Researcher: The target is an ASCH domain-containing protein from Phyllobacteriaceae: MLFRDQTLAAIASGEVTLAFRRRKRPTVKAGRRVRTASGVVLIGDIAIVDISALSESDASSAGFPTLEALREMLGPDDGTPVYRIELTGLEPDERVALRGEASLSDADWHALTLRFARWDKTAPGYFPSILRAIGAHPEVRAADLAAKAGVETPKFKQDVRKLKELGLTESLEIGYRLSPRGEAVLEKLREHRL

The starting nanobody is: QVQLVESGGGLVQAGGSLRLSCAASESLSNIFIMGWFRQAPGPEREFVATIFIGTGSTYYRNSVKGRFTISRDNAKNTVYLQMNNMKPEDTAVYYCAAQSLRYFSPRRGYAYWGQGTQVTVSS

The two are predicted to dock like this:
């Protein structure tokens, strides 16, 4: 399912909340995320609709100036279903983010502390302690770090992967090291006694 | 968390021009999308213009297309709305909005909003 940049901007603004597609089968599922070159579209409910029951409001919500324009895009009825697809938002693509940045803004810091607090709900200070362990023991095997942390090696690796997805750690042939961003976060943790 | 501060609002006669500024608390390189919205008495807040920071692509509400221009100055971490040939129906509180590349929210579109600046167009 393809979206033009103009459509993506309109989804982000709330001007476009619907897409209509004449298809033999739905190409997306309700609740799925659709990756595009300029972001990730969030899919809501999907339903088959009767094109004769569409309104001018439906056309406007799909980014068409008129109902006639929407019906023209859908083409003649050839027995193929028309799907009404809710578009609930646009998000940035996290996988394109944040590589190698050495600086840490106050906003970045605040967001990270909220993320750690959410993850650490049952084990206060756990993720900061992993970051400290990697910083103090670069290139040490995950099994040895896990033993020091008192956790099973598979769980430790999974938890470090969460830090890696935030751009804070790098995996090495043996063990880990902090990225430049990870070093900045660790310094902030020390300054805030966390 | 991104803080946004609007400025440049005021009173202008019909046919006149104003330029709004929105200063971001962080580098624009950390922002996915920025936009301008407005709210007049009665109607809901409506979209005006948007810019994808990475690509520079822009999009405008049809009623302002050709009259308003959104632009950015990366060195000043600022996005502008140049409003020309203004009409009384452009009278509203104008809000700047943004979505961060770094702070995730499952909310659609824009997570951060400024306090707004009043724009009044007299006939």
């Amino acid at each position: 399912m393809l979206f033009r940049d103009q459509t993506l901007a309109a989804i982000a603004s709330g001007e476009v909340t619907l897409a209509f597609r004449r298809r033999k089968r739905p190409t997306v599922k309700a609740g799925r995320r659709v990756r595009t070159a300029s972001g990730v579209v969030l899919i809501g409910d999907i339903a088959i609709v009767d094109i004769s029951a569409l309104s001018e409001s439906d056309a406007s919500s799909a980014g068409f100036p008129t109902l006639e324009a929407l019906r023209e895009m859908l083409g003649p009825d050839d027995g193929t279903p028309v799907y009404r697809i809710e578009l609930t938002g646009l998000e940035p693509d996290e996988r394109v983010a944040l590589r190698g940045e050495a600086s840490l803004s106050d906003a970045d810091w605040h967001a990270l502390t909220l993320r750690f607090a959410r993850w650490d709900k049952t084990a206060p200070g756990y993720f900061p302690s992993i970051l400290r362990a990697i910083g103090a023991h670069p290139e040490v095997r995950a099994a040895d770090l896990a033993a020091k942390a008192g956790v099973e090696t598979p769980k430790f690796k999974q938890d470090v992967r969460k830090l890696k997805e935030l751009g804070l750690t790098e995996s090495l042939e043996i063990g880990y090291r902090l990225s430049p961003r990870g070093e900045a976060v660790l310094e902030k943790l020390r300054e805030h006694r966390l | 968390q991104v803080q946004l501060v609007e400025s440049g609002g005021g009173l202008v006669q019909a046919g006149g021009s104003l330029r709004l500024s929105c200063a971001a608390s962080e580098s624009l390189s950390n922002i996915f999308i920025m936009g301008w919205f407005r709210q007049a008495p009665g109607p809901e807040r409506e979209f005006v213009a948007t810019i994808f920071i990475g690509t520079g692509s822009t999009y405008y509400r049809n009623s302002v297309k050709g009259r308003f221009t959104i632009s950015r100055d990366n060195a000043k971490n600022t996005v502008y709305l140049q409003m020309n040939n203004m009409k009384p129906e452009d009278t509203a509180v104008y809000y700047c909005a943004a979505q961060s590349l770094r702070y995730f929210s499952p909310r659609r579109g824009y997570a951060y909003w400024g306090q707004g600046t009043q724009v009044t167009v007299s006939s």

Modeller: Every structure and every shift in binding described here is predicted, not measured.

Researcher: With each chain numbered sequentially, what does Gly54Asn in the binder's CDR2 do?

Modeller: Computed binding stays about level. Gly54 has no lasting contact with the target, and the asparagine only grazes target Val96, apparently too lightly to matter. The starting design remains the running best.

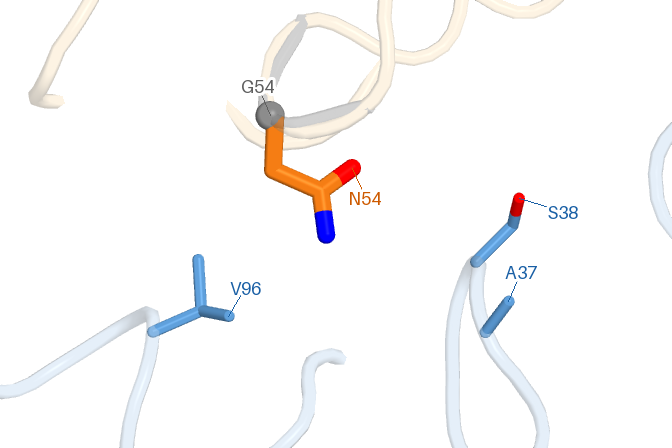
Gly54Asn near target Ala37, Ser38 and Val96, with the old residue gray, the new one orange and target residues blue. The close-ups each come from a single predicted structure, whose polar contacts are dashed; the discussion ignores those that don't recur across predictions.

Researcher: What about Tyr59Met + Tyr110Trp, in CDR2 and CDR3?

Modeller: Computed binding goes down sharply. Binder Tyr59 rests against Gln6, Ala9 and Ala10 on a target helix, and binder Tyr110 against target Ala12. The mutant cannot be placed reliably, so its contacts are unknown. Either losing the ring at 59 or enlarging the one at 110 could disturb the fit.

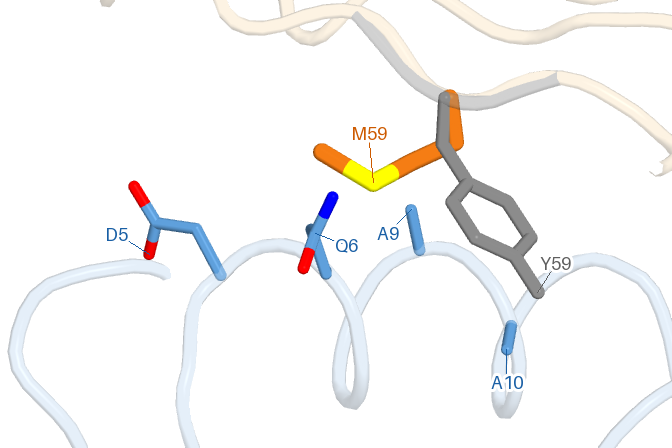
Tyr59Met overlaid on the earlier pose, beside target Gln6, Ala9 and Ala10.

Researcher: And Phe52Tyr alone, in CDR2?

Modeller: It underperforms badly in silico. Binder Phe52 sits against a hydrophobic patch formed by target Leu8, Ala9 and Leu90, and with tyrosine no dependable complex emerges. The only addition is a hydroxyl, which suggests that the patch lacks either room for it or a hydrogen-bond partner to offset its burial.

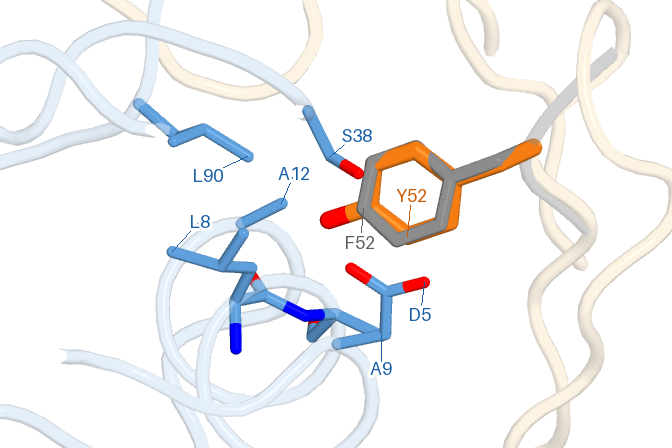
Phe52Tyr overlaid on the earlier pose, among target Leu8, Ala9 and Leu90.

Researcher: How does Phe52Glu + Tyr59Leu fare, both in CDR2?

Modeller: Computed binding goes far down, and the binder's position becomes uncertain. Glutamate would bring a charge to the nonpolar patch that Phe52 covers, a likely penalty. Leucine also replaces the ring lying along the target helix, though, so the blame cannot be assigned cleanly.

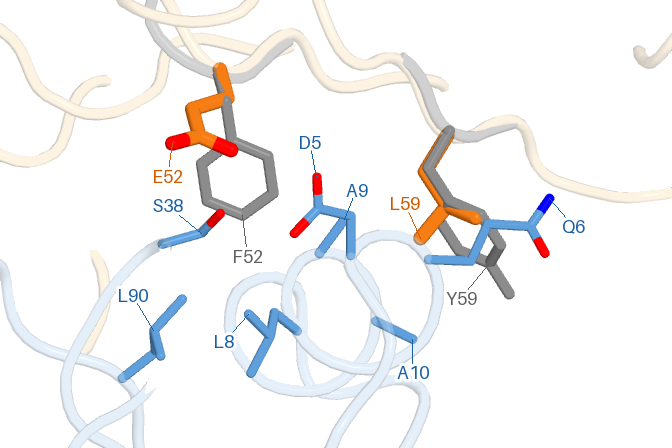
Phe52Glu + Tyr59Leu overlaid on the earlier pose, with target Gln6, Leu8, Ala9 and Leu90.

Researcher: What if Phe32Tyr + Tyr59Ile alters CDR1 along with CDR2?

Modeller: That mutant underperforms in silico. Binder Phe32 normally nestles among target Ser38, Gly39, Leu90, Glu91 and Pro92, where an extra hydroxyl might be hard to accommodate. With no trustworthy arrangement for the mutant and position 59 changing too, that is only a possibility.

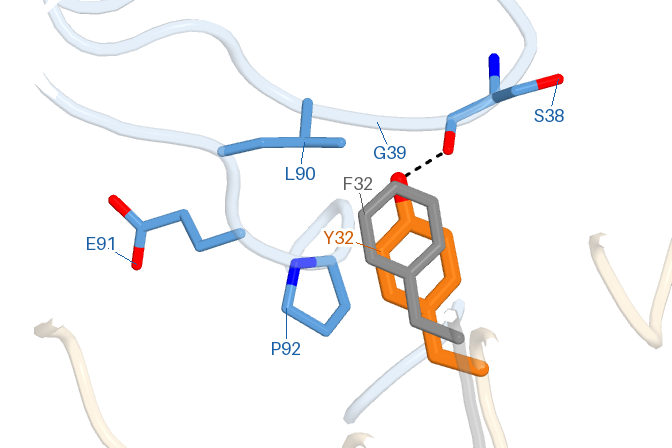
Phe32Tyr with target Ser38, Gly39, Leu90, Glu91 and Pro92.

Researcher: Within CDR3, what comes of Arg102Trp + Phe104Tyr?

Modeller: Computed binding goes down. Binder Arg102 brushes target Glu101, and binder Phe104 leans on target Glu94, but the new side chains cannot be located with confidence. Removing a positive charge near these acidic residues may hurt, although the two changes are not separated.

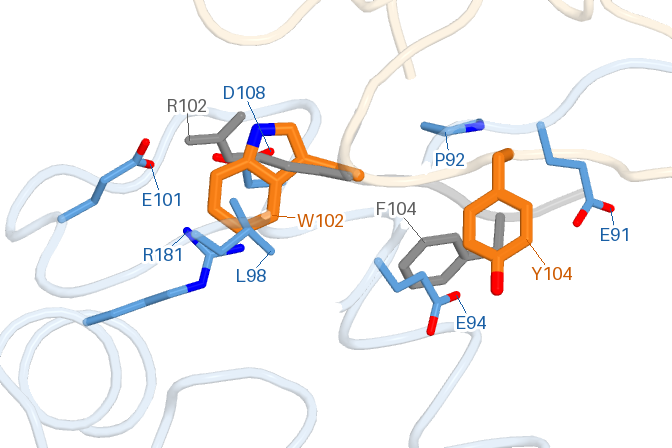
Arg102Trp + Phe104Tyr overlaid on the earlier pose, near target Glu91, Pro92, Glu94 and Glu101.

Researcher: And Glu26Lys + Tyr110Ser, in CDR1 and CDR3?

Modeller: It underperforms by a wide margin in silico, with no clear binding geometry. Binder Glu26 makes no persistent contact, whereas Tyr110 covers target Ala12. A small polar serine would probably leave that surface exposed, but the charge reversal at 26 may also contribute.

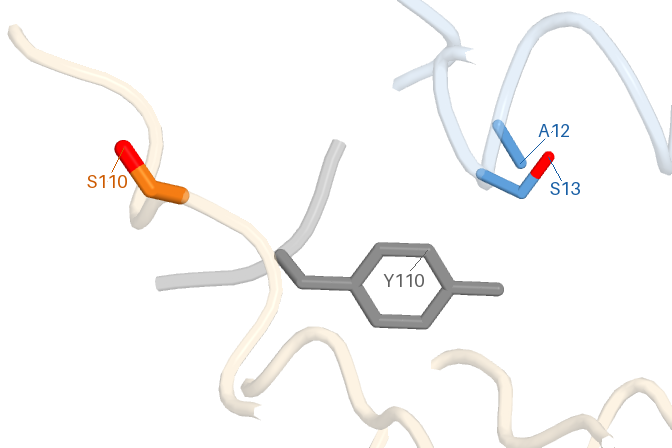
Tyr110Ser beside target Ala12 and Ser13.

Researcher: What does Tyr59His do by itself?

Modeller: Computed binding is essentially unchanged. Histidine keeps the contacts with target Gln6 and Ala9 and gives up Ala10. A smaller ring seems sufficient here, but the starting design is still the running best.

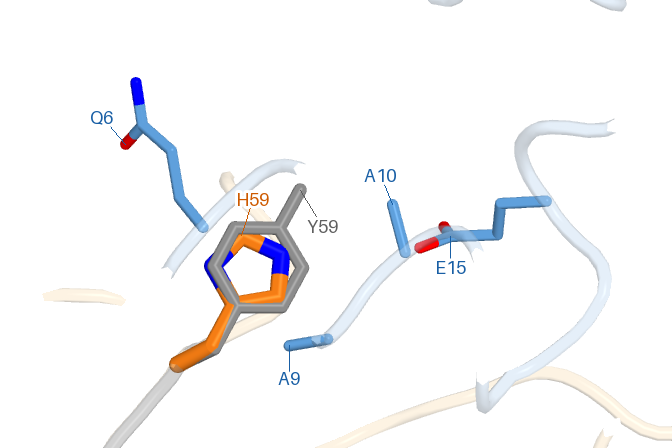
Tyr59His beside target Gln6, Ala9 and Ala10.

Researcher: How about Gly109Asp in CDR3?

Modeller: Computed binding goes down. Binder Gly109 lies just within reach of target Ala12 and Leu90, and the mutant has no well-defined placement. A carboxylate would likely pay for shedding water beside these nonpolar side chains and get little in return.

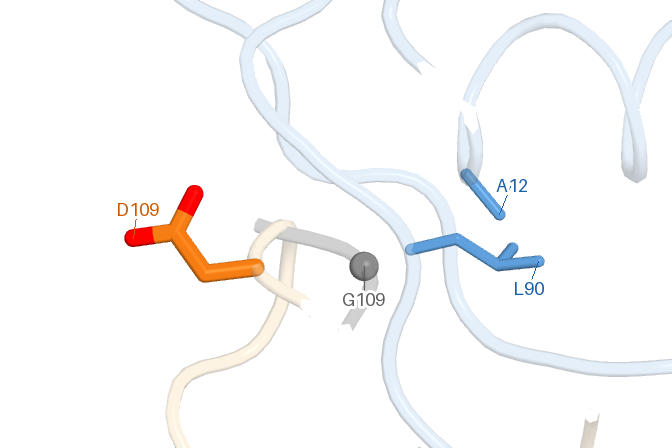
Gly109Asp overlaid on the earlier pose, near target Ala12 and Leu90.

Researcher: And Tyr59His + Gly109Ile?

Modeller: This pair outperforms the start in silico and becomes the running best. Binder Ile109 now presses against target Ala12 and Leu90. Binder His59 contacts target Asp5, Gln6 and Ala9, hydrogen-bonding to the backbone of Asp5 and Gln6. Elsewhere, binder Thr55 gains a hydrogen bond to target Ser38, and binder Arg102 settles against target Glu101. Since Tyr59His alone is neutral, the isoleucine probably makes the difference by filling a hydrophobic gap, perhaps with help from the histidine.

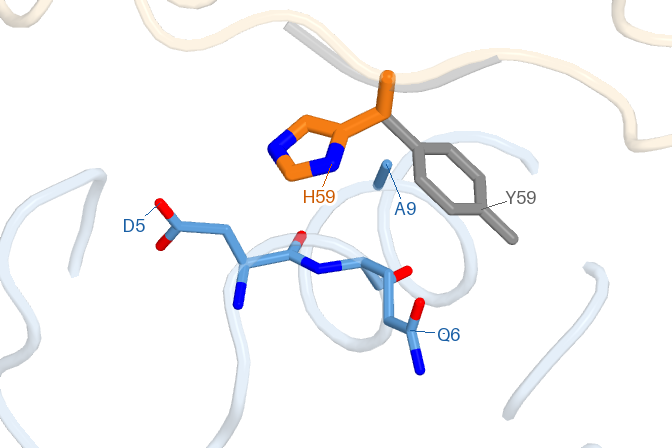
Tyr59His with target Asp5, Gln6 and Ala9.

Researcher: From that design, what does Gly54Ala + Phe104Ile give?

Modeller: Computed binding goes down. Binder Ala54, like the glycine, finds no stable partner. In the running best, binder Phe104 spans target Glu91 and Pro92, while isoleucine reaches only Pro92. Binder Ile109 picks up target Gly89, but binder Thr55 and Ser57 lose their hydrogen bonds to target Ser38 and Asp5, and binder Arg102 leaves target Glu101. The broad ring may help seat the binder, though either change could cause these losses.

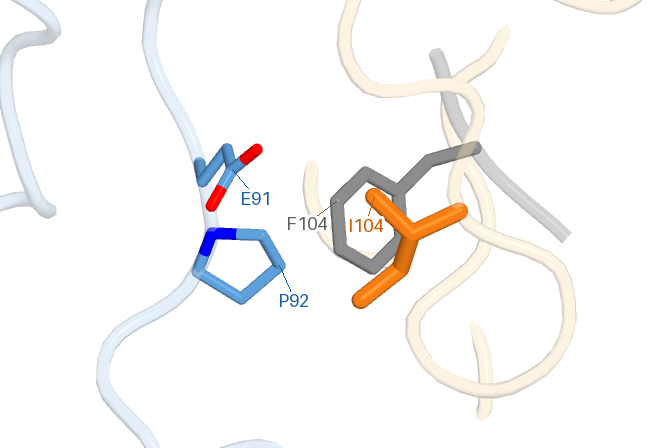
Phe104Ile against target Glu91 and Pro92.

Researcher: What about His59Arg + Arg107Asn, in CDR2 and CDR3?

Modeller: The mutant underperforms in silico, and its contacts cannot be read reliably. Binder Arg107 only skims target Thr88, whereas His59 fits closely against the target helix at Asp5, Gln6 and Ala9. A long, charged arginine may suit that spot poorly, but its effect is not isolated.

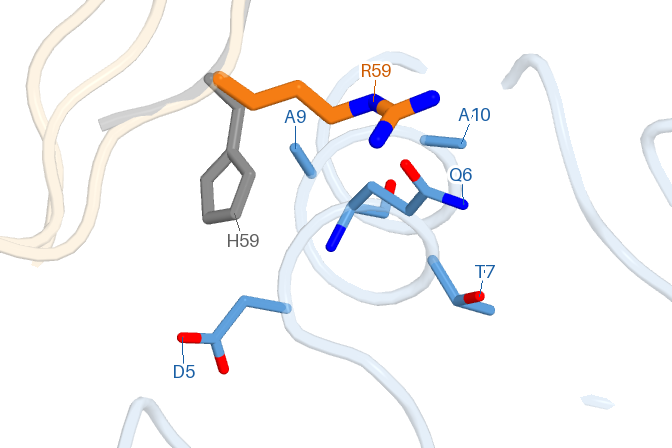
His59Arg overlaid on the earlier pose, beside target Asp5, Gln6 and Ala9.

Researcher: And His59Tyr + Phe104Tyr?

Modeller: Computed binding holds about steady, so neither change is kept. Binder Tyr59 covers the same helix residues, trading the backbone hydrogen bonds for a hydrogen bond to target Asp5. Binder Tyr104 keeps target Glu91 and Pro92 and adds contact and a hydrogen bond with Glu94, while binder Arg102 loses target Glu101. A new hydrogen bond need not bring a net gain, partly because water competes for the same groups.

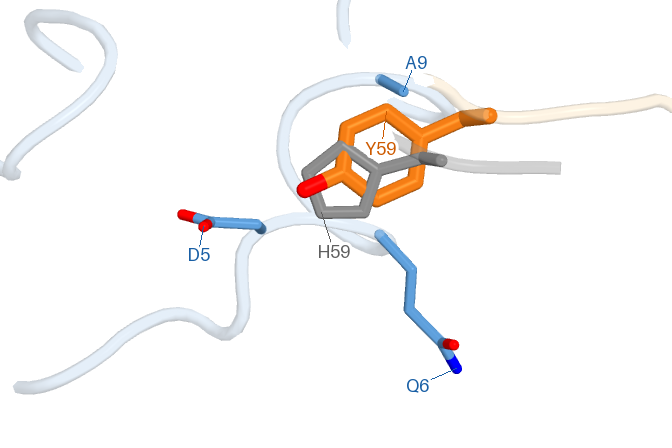
His59Tyr beside target Asp5, Gln6 and Ala9.

Researcher: What happens with His59Ile alone?

Modeller: Computed binding goes up, making this the running best. Isoleucine lies against target Asp5, Gln6 and Ala9 without histidine's hydrogen bonds, and binder Phe52 loses its contact with target Leu90. The contacts alone don't explain the gain; a branched nonpolar side chain may simply be cheaper to bury there. This also casts suspicion on Phe32Tyr in the earlier Phe32Tyr + Tyr59Ile mutant, although the background differs.

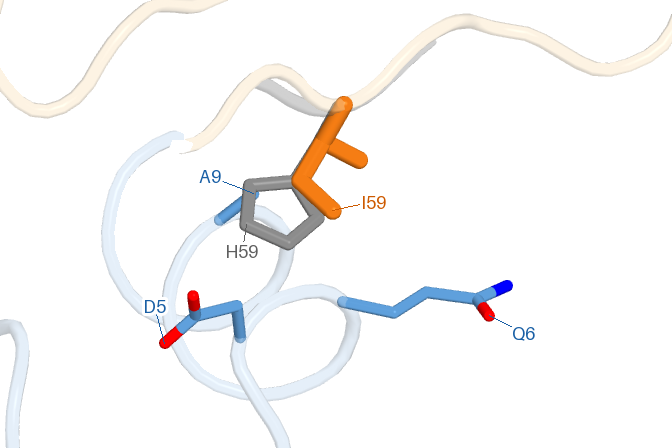
His59Ile beside target Asp5, Gln6 and Ala9.

Researcher: How does Gly54Asn + Tyr103Asn do, in CDR2 and CDR3?

Modeller: It outperforms the running best in silico, and both changes are carried forward. Binder Asn54 now rests on target Val96, while position 103 has no regular contact before or after. Binder Thr55 also gains target Ala37, and binder Arg102 forms a salt bridge with target Glu101. Gly54Asn is neutral in the starting design, so the gain could reflect its new surroundings, an indirect effect of Asn103 on the loop, or both.

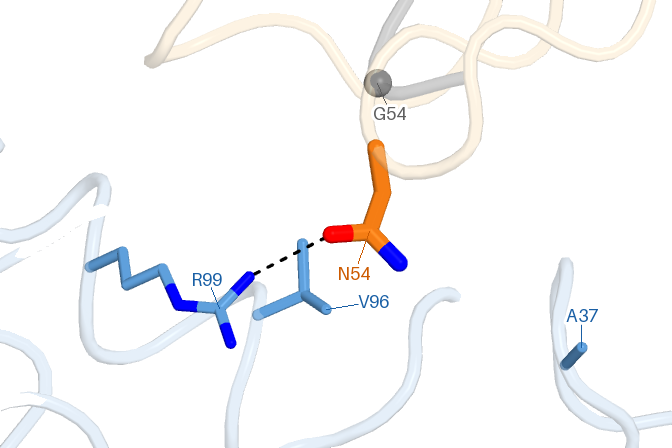
Gly54Asn near target Ala37, Val96 and Arg99.

Researcher: What about Leu101Ile + Ile109Leu, both in CDR3?

Modeller: Computed binding goes down steeply, leaving no credible model of the complex. In the running best, binder Leu101 fits against target Pro92, Val96 and Ala97, and binder Ile109 against target Ala12 and Leu90. Both changes preserve size and hydrophobicity while moving a branch point, so shape appears to matter at one or both sites.

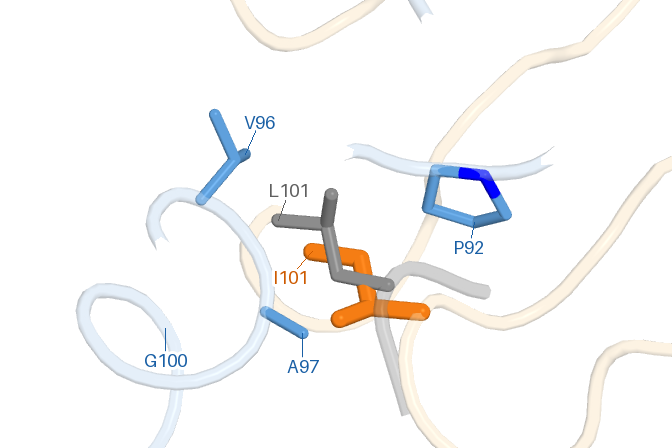
Leu101Ile among target Pro92, Val96, Ala97 and Gly100.

Researcher: And Phe52Tyr + Leu101Tyr?

Modeller: This mutant underperforms heavily in silico and cannot be positioned with any certainty. Binder Phe52 here contacts target Leu8, Ala9 and Ser38. Tyrosine at 52 is already damaging alone in the starting design and could account for the drop, so little can be concluded about a ring at 101 beside target Pro92 and Val96.

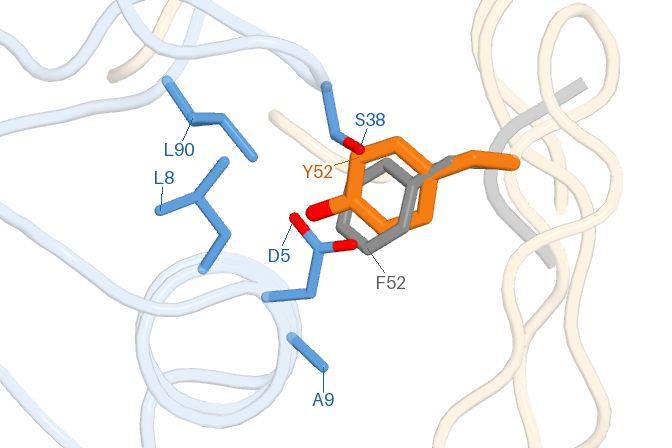
Phe52Tyr overlaid on the earlier pose, with target Leu8, Ala9, Ser38 and Leu90.

Researcher: What does Asn30Gly + Asn54His do, in CDR1 and CDR2?

Modeller: Computed binding hardly moves, and the running best stands. Binder position 30 exchanges a faint contact with target Gly100 for one with Pro180, and binder His54 still meets target Val96. Binder Pro106 gains a backbone hydrogen bond with target Leu90 but loses its packing against Glu91. The contact of binder Thr55 with target Ala37 and the salt bridge from binder Arg102 also disappear. These shifts may cancel, or each may count for little.

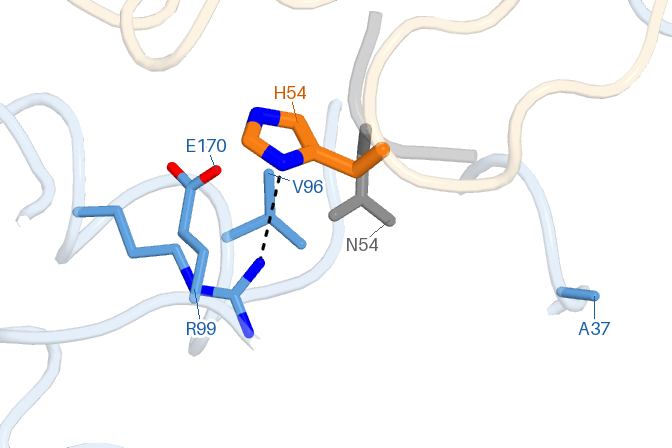
Asn54His near target Ala37, Val96 and Arg99.

Researcher: Which design comes out best overall?

Modeller: The one carrying Gly54Asn + Tyr59Ile + Tyr103Asn + Gly109Ile. It far outperforms the start in silico, and its interface is predicted with moderate confidence. Its sequence is: QVQLVESGGGLVQAGGSLRLSCAASESLSNIFIMGWFRQAPGPEREFVATIFINTGSTIYRNSVKGRFTISRDNAKNTVYLQMNNMKPEDTAVYYCAAQSLRNFSPRRIYAYWGQGTQVTVSS

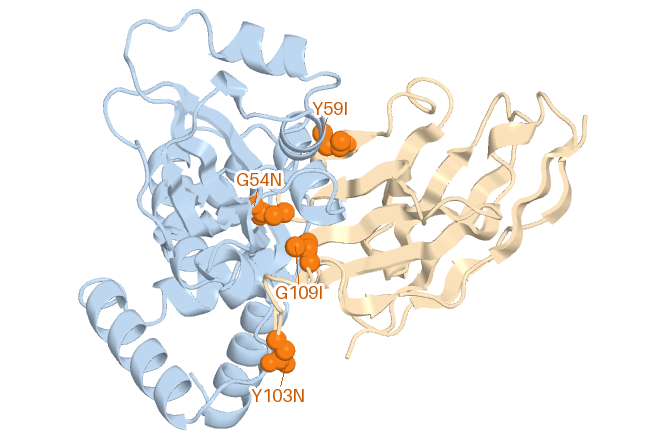
The whole final complex, with the target pale blue, the binder pale orange and the side chains that differ from the start as orange spheres.

Researcher: So what does this target want from a binder?

Modeller: The predictions favor well-fitted nonpolar side chains along the target helix from Asp5 to Ser13 and around target Leu90. On the binder, that means phenylalanine at 52 against target Leu8 and Ala9, isoleucine at 59 along the helix, and isoleucine at 109 against target Ala12 and Leu90. Tyrosine and histidine are workable at 59, but isoleucine is preferred.

They also favor keeping binder Tyr110 over target Ala12, and binder Phe32, Leu101 and an aromatic ring at 104 around target Pro92, though that evidence comes only from paired changes. Polar contacts complete the modelled interface, with binder Thr55, Ser57 and Arg102 meeting target Ser38, Asp5 and Glu101 respectively, but their individual worth is unclear. Asparagine or histidine at binder position 54 can reach target Val96.

The clearest things the predictions disfavor are tyrosine at 52 and aspartate at 109. Paired changes also warn against a charge at 52 or 59, replacing Tyr110, and treating leucine and isoleucine as interchangeable at 101 and 109.